Side-chain recognition between a nanobody and a bacterial nucleotidyltransferase domain

The target was a bacterial polymerase beta nucleotidyltransferase domain-containing protein, with the sequence: MQRLLTENIDRIRALCISYNVKSLFAFGSVCTDRFNEESDVDLLISFNPMEYGEYADTYFELAEKFENLLHRPVDLVTDKSLSNPYFIESINQTKTLIYGA

The starting binder was a nanobody (VHH) of 126 residues: AVQLQASGGGFVQPGGSLRLSCAASGFTSGIRVMGWFRQAPGKEREFVSAIYLRYGITYYADSVKGRFTISRDNSKNTVYLQMNSLRAEDTATYYCARSRYYLPELIGRASVYDVWGQGTQVTVSS

Modelled complex:
């Protein structure tokens, strides 16, 4: 897991607490030595139960806060978006827990 | 800034085909999803199709499933909408749009798309 994440881990976890996050994983190049200055940060997120309208606002606010914190584009993928088996397999190859269980 | 250019519209007879293109230029980093919407005169803008660019995962409105195909060429920052078996009700101005977020339960909601191209007119008439 890249230094970009480990140096900010406490702030990332504080955001997760503030935004009703159940779990957060990193995946993709940020979990490998192929990560570079052009790479996006790929995150897999699951939220604790909440109202639908609250869910969308929470997602957008948190996505923006992660991008501001990390100074990188963030691809924030929800567990509810996981239906394509090739995408799921790709995530599972590098998936690394950041927050929750 | 990101700019989107939609093209490929035209006049076509029912049953015909058209291929729309949407080319992105400027700061294209952070484009997660490209979508197509359409708006007929006097109607609200409606979702047509979208694609998650990174993995090529596609979405379609029920009214166009089996007739329209969305595809991408990430090397050109361009998406395409192949429209087959066109019907009069497909007549509309077609808009491409981008989202910075991949949120499939809201993929059809125009409000999650923050950059919109100029429209391209598609007219299906005998």
């Amino acid at each position: 897991m890249q230094r970009l994440l480990t140096e900010n881990i406490d702030r990332i976890r504080a955001l997760c607490i503030s935004y009703n996050v159940k779990s957060l994983f990193a995946f993709g190049s940020v979990c490998t030595d192929r990560f570079n200055e052009e790479s996006d940060v790929d995150l897999l997120i699951s939220f604790n139960p909440m109202e639908y309208g609250e869910y969308a606002d929470t997602y957008f606010e948190l996505a923006e806060k992660f991008e501001n914190l990390l100074h990188r584009p963030v691809d924030l993928v929800t567990d509810k978006s996981l239906s394509n088996p090739y995408f799921i397999e790709s995530i599972n190859q590098t998936k690394t827990l950041i927050y929750g269980a | 800034a990101v700019q989107l250019q939609a093209s490929g519209g035209g006049f076509v007879q029912p049953g015909g085909s058209l291929r729309l293109s949407c080319a992105a230029s400027g700061f294209t980093s952070g484009i997660r999803v490209m979508g197509w919407f359409r708006q007929a005169p006097g109607k609200e803008r409606e979702f047509v199709s979208a694609i998650y660019l990174r993995y090529g995962i596609t979405y379609y409105a029920d009214s166009v499933k089996g007739r329209f195909t969305i595809s991408r060429d990430n090397s050109k920052n361009t998406v395409y909408l192949q429209m087959n078996s066109l019907r009069a009700e497909d007549t509309a101005t077609y808009y491409c749009a981008r989202s910075r977020y991949y949120l499939p339960e809201l993929i059809g909601r125009a409000s999650v798309y923050d950059v919109w191209g100029q429209g391209t007119q598609v007219t299906v008439s005998s």

The site combined an acidic patch around target D40, D42 and D75, a helical face running from target Y52 through F60 to E67, and a flank bearing target S81, N84 and F87. The binder's CDR1 and CDR2 loops met the acidic patch, CDR2 also lay against F87, and CDR3 covered the helical face and S81. Numbering is sequential along each chain and follows no antibody scheme.

All structures and binding outcomes here were computed, and none was tested by experiment. Each variant was made from and compared with the best design up to that point, called the parent sequence.

Y to M at position 102 was a predicted loss for binding. This CDR3 tyrosine had rested against target S81, and with methionine the binder could not be placed reliably. A flat ring may have fitted there better than a flexible chain.

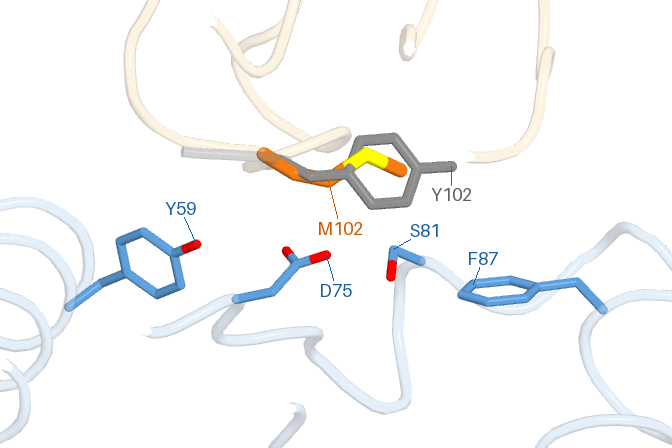
Y to M at position 102, with the old side chain in gray, the new one in orange, and target Y59, D75, S81 and F87 in blue. In every panel, a dashed line is a polar contact in that particular model; the text follows the consensus of the predictions, so the two can differ.

After Y to K at position 52, E to F at position 105 and V to P at position 112, the predicted affinity was far lower. Binder Y52 had hydrogen-bonded to target D75, binder E105 had hydrogen-bonded to target Y55, and binder V112 had touched target F60. No dependable complex emerged, and the blame could not be divided among the mutations.

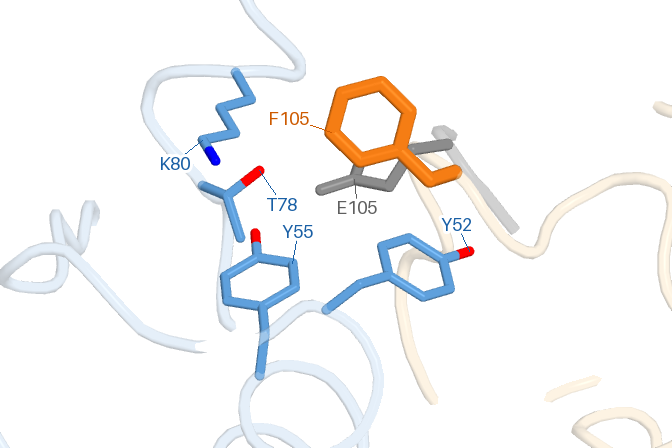
E to F at position 105, laid onto the parent's pose, with target Y52, Y55, T78 and K80.

The variant carrying Y to L at position 101 was predicted to bind far less well than the parent sequence. The CDR3 tyrosine had lain across target Y59, F60 and A63, whereas leucine left the binding mode uncertain. Hydrophobicity alone was apparently insufficient, perhaps because leucine lacks both reach and a polar tip.

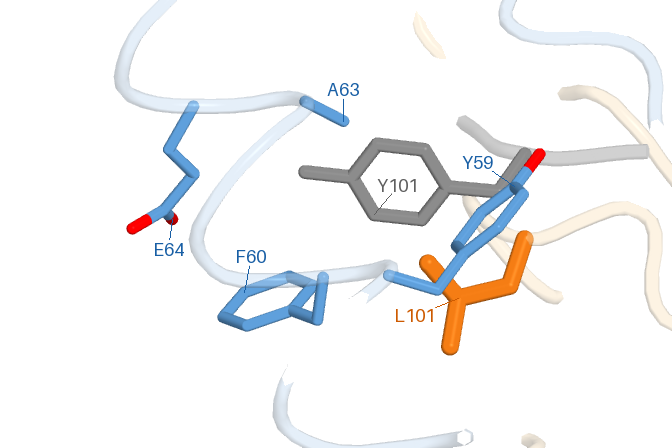
Y to L at position 101, with target Y59, F60, A63 and E64.

R to H at position 100 was a loss for modelled binding. The CDR3 arginine had formed a salt bridge with target E67, which the shorter, mostly neutral histidine would be unlikely to keep. That pairing may have mattered in this parent, although the variant gave no trustworthy structure to confirm it.

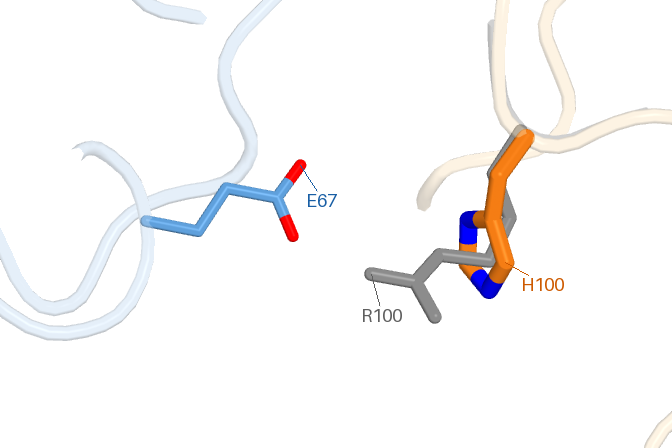
R to H at position 100, with target E67.

After Y to V at position 52, L to F at position 103 and L to E at position 106, the computed affinity was far lower. Binder Y52 had engaged target D75 and F87. In CDR3, L103 had nestled against target Y55, Y59 and F60, and L106 against target Y52. The variant had no settled placement, and a lost hydrogen bond, extra bulk or a charge beside aromatic rings could each have contributed.

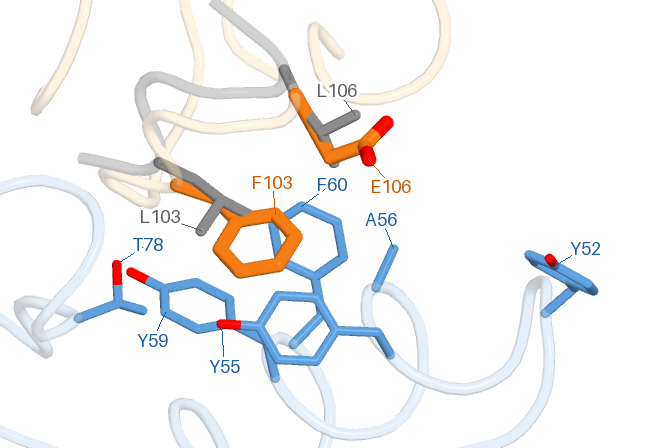
L to F at position 103 and L to E at position 106, with target Y52, Y55, Y59 and F60.

With R to Y at position 32, the binder outperformed the parent sequence in predicted binding. The CDR1 arginine had formed salt bridges with target D40 and D75 and a hydrogen bond to the V74 backbone. Tyrosine lay against these same residues and hydrogen-bonded to D40 and the D75 backbone, while binder R54 gained a salt bridge with D40. The ring probably improved packing while R54 helped to balance the patch's charge. The mutation was carried forward.

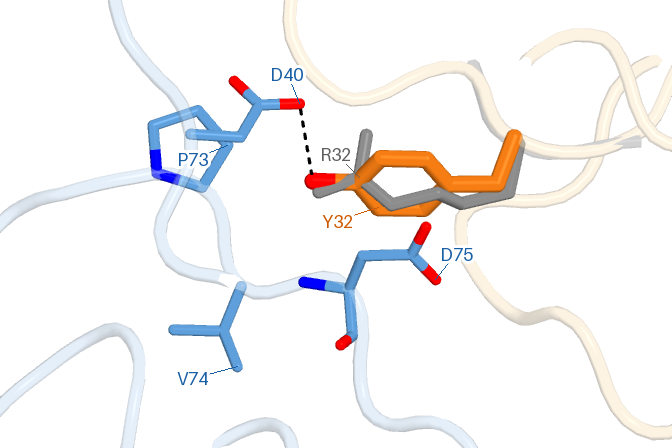
R to Y at position 32, with target D40, P73, V74 and D75.

I to D at position 57 was about neutral for predicted binding. The CDR2 isoleucine had touched target N84 and F87. Aspartate gave up F87 but added a hydrogen bond to N84, apparently an even exchange. The parent sequence kept isoleucine.

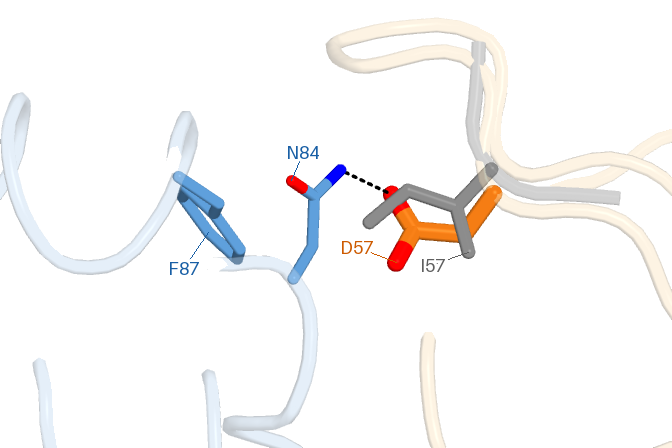
I to D at position 57, with target N84 and F87.

After Y to R at position 52, the expected affinity was far lower. The CDR2 tyrosine had hydrogen-bonded to target D75 while lying against D75 and F87. Although arginine can pair with aspartate, no convincing complex resulted, which suggested that the fit of the ring mattered more than complementary charge.

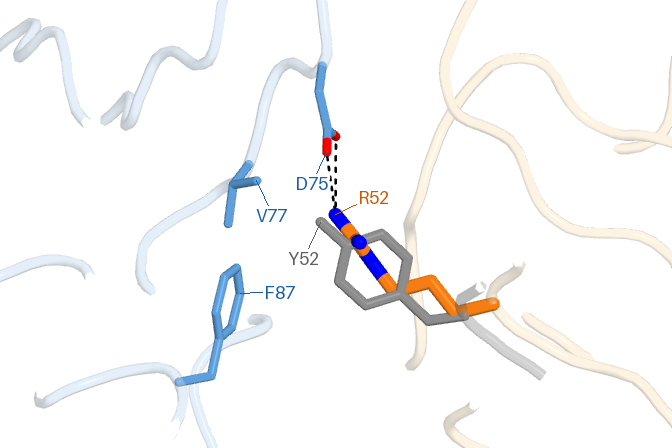
Y to R at position 52, with target D75, V77 and F87.

The variant combining Y to F at position 32, R to N at position 54 and L to K at position 103 fell far short of the parent sequence in modelled binding. It removed the hydroxyl of binder Y32 beside target D40 and the charge with which binder R54 had paired with target D40, D42 and D75. It also put lysine where leucine had met target Y55, Y59 and F60. Any of these could have been costly, and the binding geometry remained unresolved.

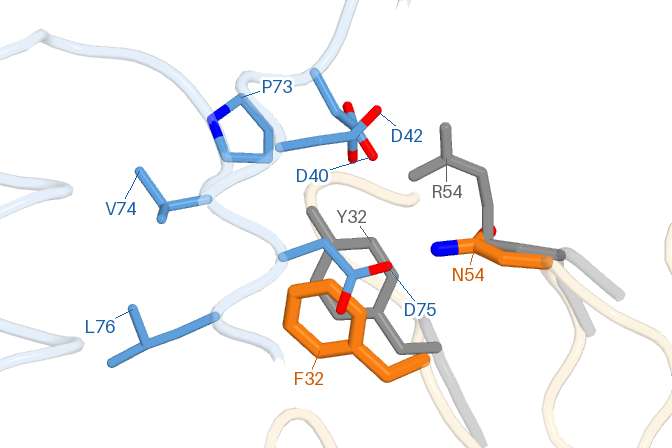
Y to F at position 32 and R to N at position 54, laid onto the parent's pose, with target D40, D42, V74 and D75.

Y to R at position 101 was a predicted gain for binding. Arginine kept the tyrosine's contacts with target Y59, F60 and A63 and added salt bridges with E64 and E67. Unlike leucine, it seemed able both to cover the nonpolar surface and to deliver a charge to its acidic edge. This variant became the parent sequence.

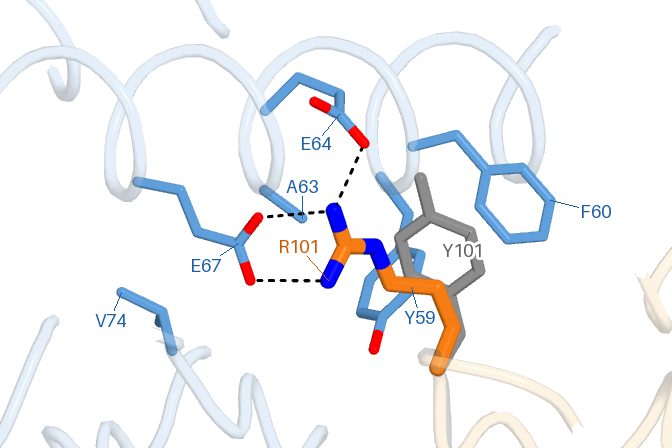
Y to R at position 101, with target Y59, F60, A63, E64 and E67.

After Y to R at position 55, the computed affinity was far lower. The CDR2 tyrosine had touched target F87 and S90. Arginine stayed against F87 and formed salt bridges with target D42 and D75, but binder Y102 lost target S81, and binder L103 and L106 lost target F60. The new attraction may have shifted the binder at the expense of CDR3 packing.

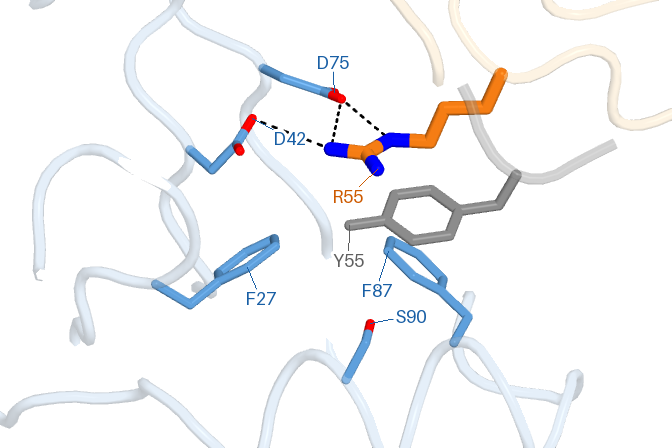
Y to R at position 55, with target D42, D75, F87 and S90.

Carrying Y to N at position 32, I to L at position 57 and P to V at position 104, the binder was predicted to underperform the parent sequence by a wide margin. Binder L57 still met target N84 and F87, and binder V104 still met target S81. Asparagine hydrogen-bonded to target D75 but lost the tyrosine's packing and its bond to D40. This made position 32 the likeliest cause, though the variant did not isolate it.

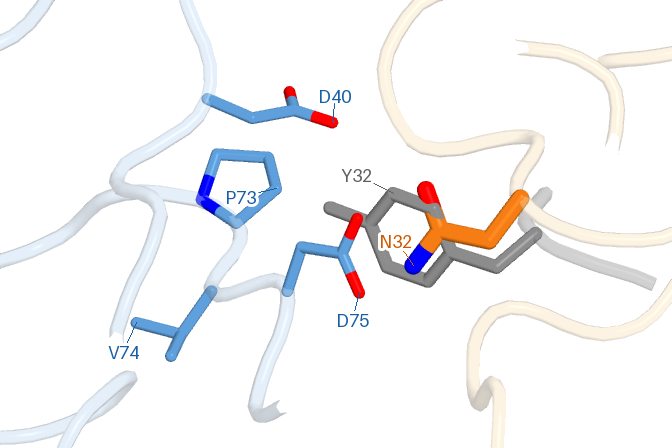
Y to N at position 32 in the combined variant, with target D40, P73, V74 and D75.

Y to N at position 32, made alone, was a large predicted loss for binding. Asparagine only grazed target D40, V74 and D75, which tyrosine had covered, and binder L106 lost contact with target F60. This mutation was thus sufficient for a large drop, probably because the small amide could not fill the ring's place.

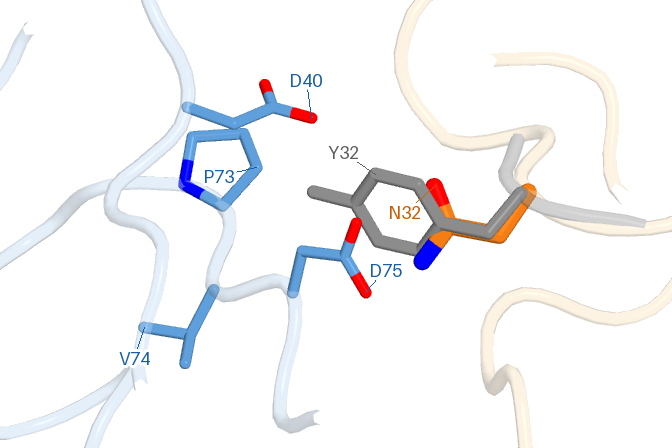
Y to N at position 32 alone, with target D40, P73, V74 and D75.

After R to N at position 100, P to A at position 104 and L to Y at position 106, the predicted affinity was higher. Binder Y106 lay against target Y52, Y55 and A56, whereas leucine had touched F60. Binder A104 kept the contact with target S81 and added a hydrogen bond through its backbone, plausibly because alanine has the amide hydrogen that proline lacks. Nearby, binder Y102, L103 and E105 gained contacts with target V77, T78 and K80, respectively.

In exchange, binder N100 merely brushed target V74, giving up the arginine's salt bridges with E64 and E67. Binder R101 also lost its bridge to E64, and binder E105 its hydrogen bond to target Y55. Broader CDR3 packing seemed to outweigh these losses, but no single mutation could be credited. All three were carried forward.

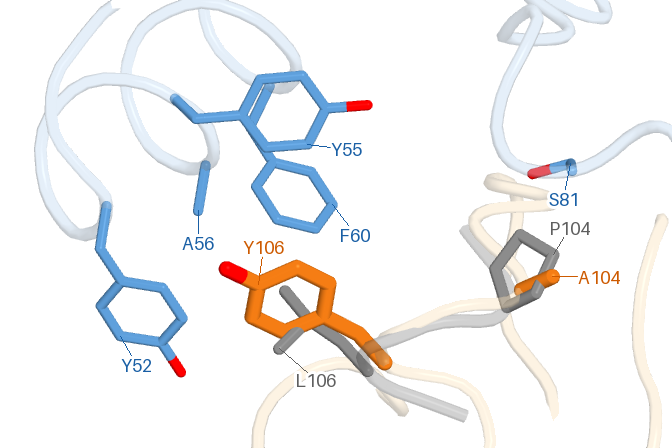
L to Y at position 106 and P to A at position 104, with target Y52, Y55, A56, F60 and S81.

With Y to R at position 52 in this new background, the binder fell far below the parent sequence in computed binding. The tyrosine had still engaged target D75 and F87, and arginine again yielded no reliable arrangement. The altered CDR3 had evidently not made that tyrosine dispensable.

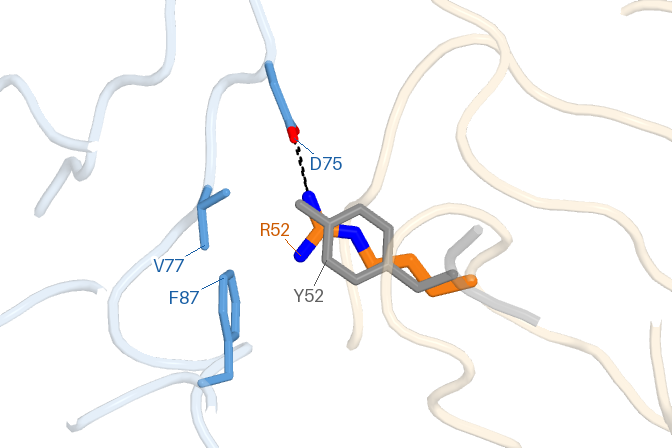
Y to R at position 52, with target D75, V77 and F87.

Y to H at position 32 was a large loss for modelled binding. Tyrosine had lain along target D40, V74 and D75 and hydrogen-bonded there, whereas histidine made no persistent contact with the target. A smaller aromatic ring apparently lacked the necessary reach.

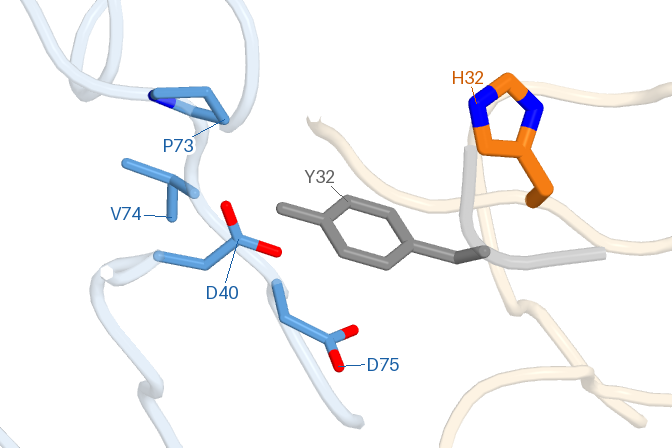
Y to H at position 32, with target D40, P73, V74 and D75.

After Y to T at position 52, the expected affinity was far lower. The tyrosine's contacts with target D75 and F87 gave way to an ill-defined complex. Threonine retains a hydroxyl, but presumably held it too near the backbone and offered no ring to F87.

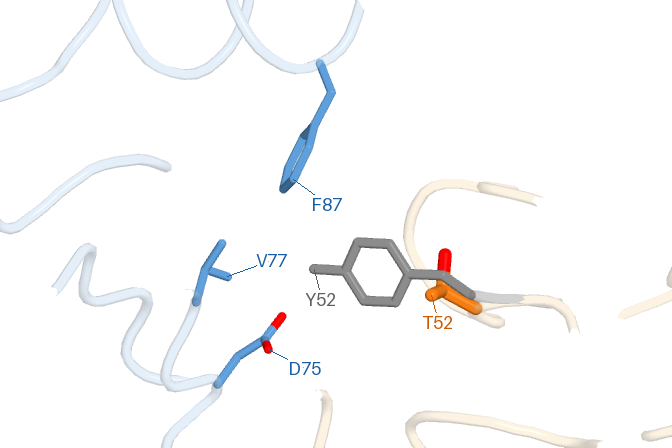
Y to T at position 52, with target D75, V77 and F87.

The variant carrying Y to V at position 55 roughly matched the parent sequence in predicted binding. Valine preserved the contact with target F87, and binder R54 gained packing against target D42 and F87. Binder I57, Y102 and Y106 lost contacts with target F87, V77 and Y55, respectively. A small uncharged side chain thus seemed adequate where arginine had been disruptive, but the parent sequence kept tyrosine.

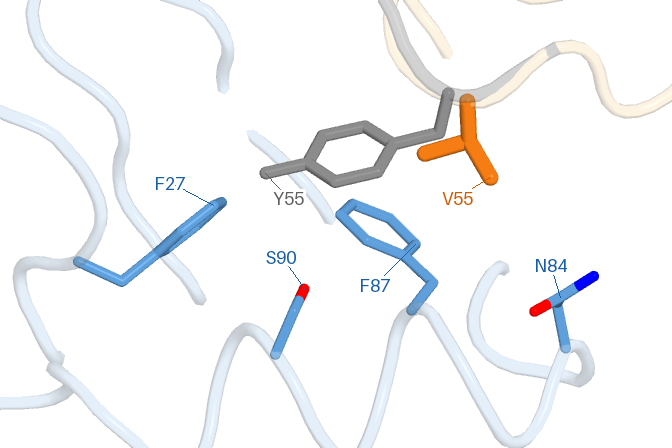
Y to V at position 55, with target F27, N84, F87 and S90.

Y to K at position 106 was a large predicted loss for binding. The CDR3 tyrosine had covered target Y52, Y55 and A56, and the lysine variant could not be positioned with any certainty. This largely aromatic surface probably offered little compensation for burying a charge.

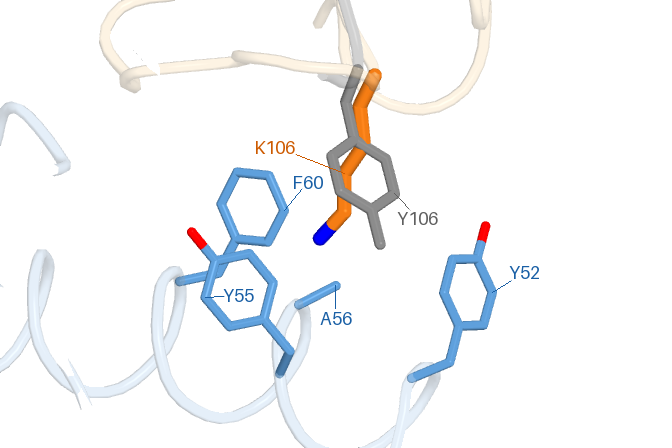
Y to K at position 106, laid onto the parent's pose, with target Y52, Y55, A56 and F60.

The best design overall differed from the start by Y32, N100, R101, A104 and Y106. It was predicted to bind far better than the starting nanobody, and its interface was modelled with confidence. Its sequence was: AVQLQASGGGFVQPGGSLRLSCAASGFTSGIYVMGWFRQAPGKEREFVSAIYLRYGITYYADSVKGRFTISRDNSKNTVYLQMNSLRAEDTATYYCARSNRYLAEYIGRASVYDVWGQGTQVTVSS

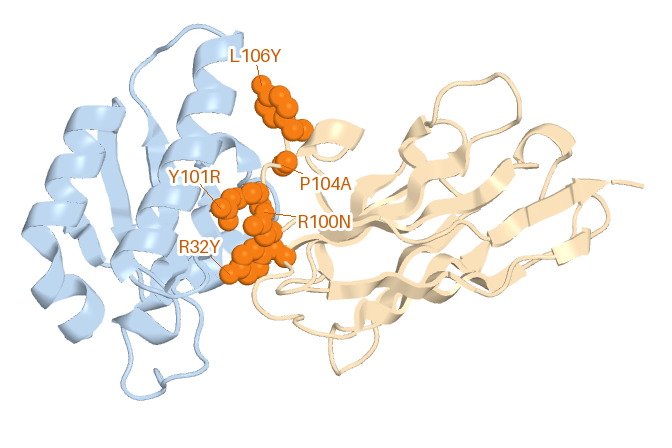
The whole final complex, with the target in pale blue, the binder in pale orange and the side chains that differ from the start as orange spheres.

At the target's acidic patch, the predictions favored tyrosines at binder positions 32 and 52, each combining ring packing with hydrogen bonding, alongside the charge of binder R54. On the helical face they favored arginine at position 101, which crossed target Y59, F60 and A63 to reach E67. The best design also set binder L103 and Y106 against the target's aromatic residues and binder Y102 and A104 against target S81, although positions 103 and 104 were only ever changed in combination. Binder positions 55 and 57 were more permissive, accepting valine and aspartate, respectively.

The predictions disfavored shorter side chains at binder positions 32, 52 and 101, methionine at 102, histidine at 100 in the starting background, and lysine at 106. They also disfavored arginine at 52 or 55, despite the nearby aspartates. Added positive charge was favored on this target only where the surrounding packing was preserved.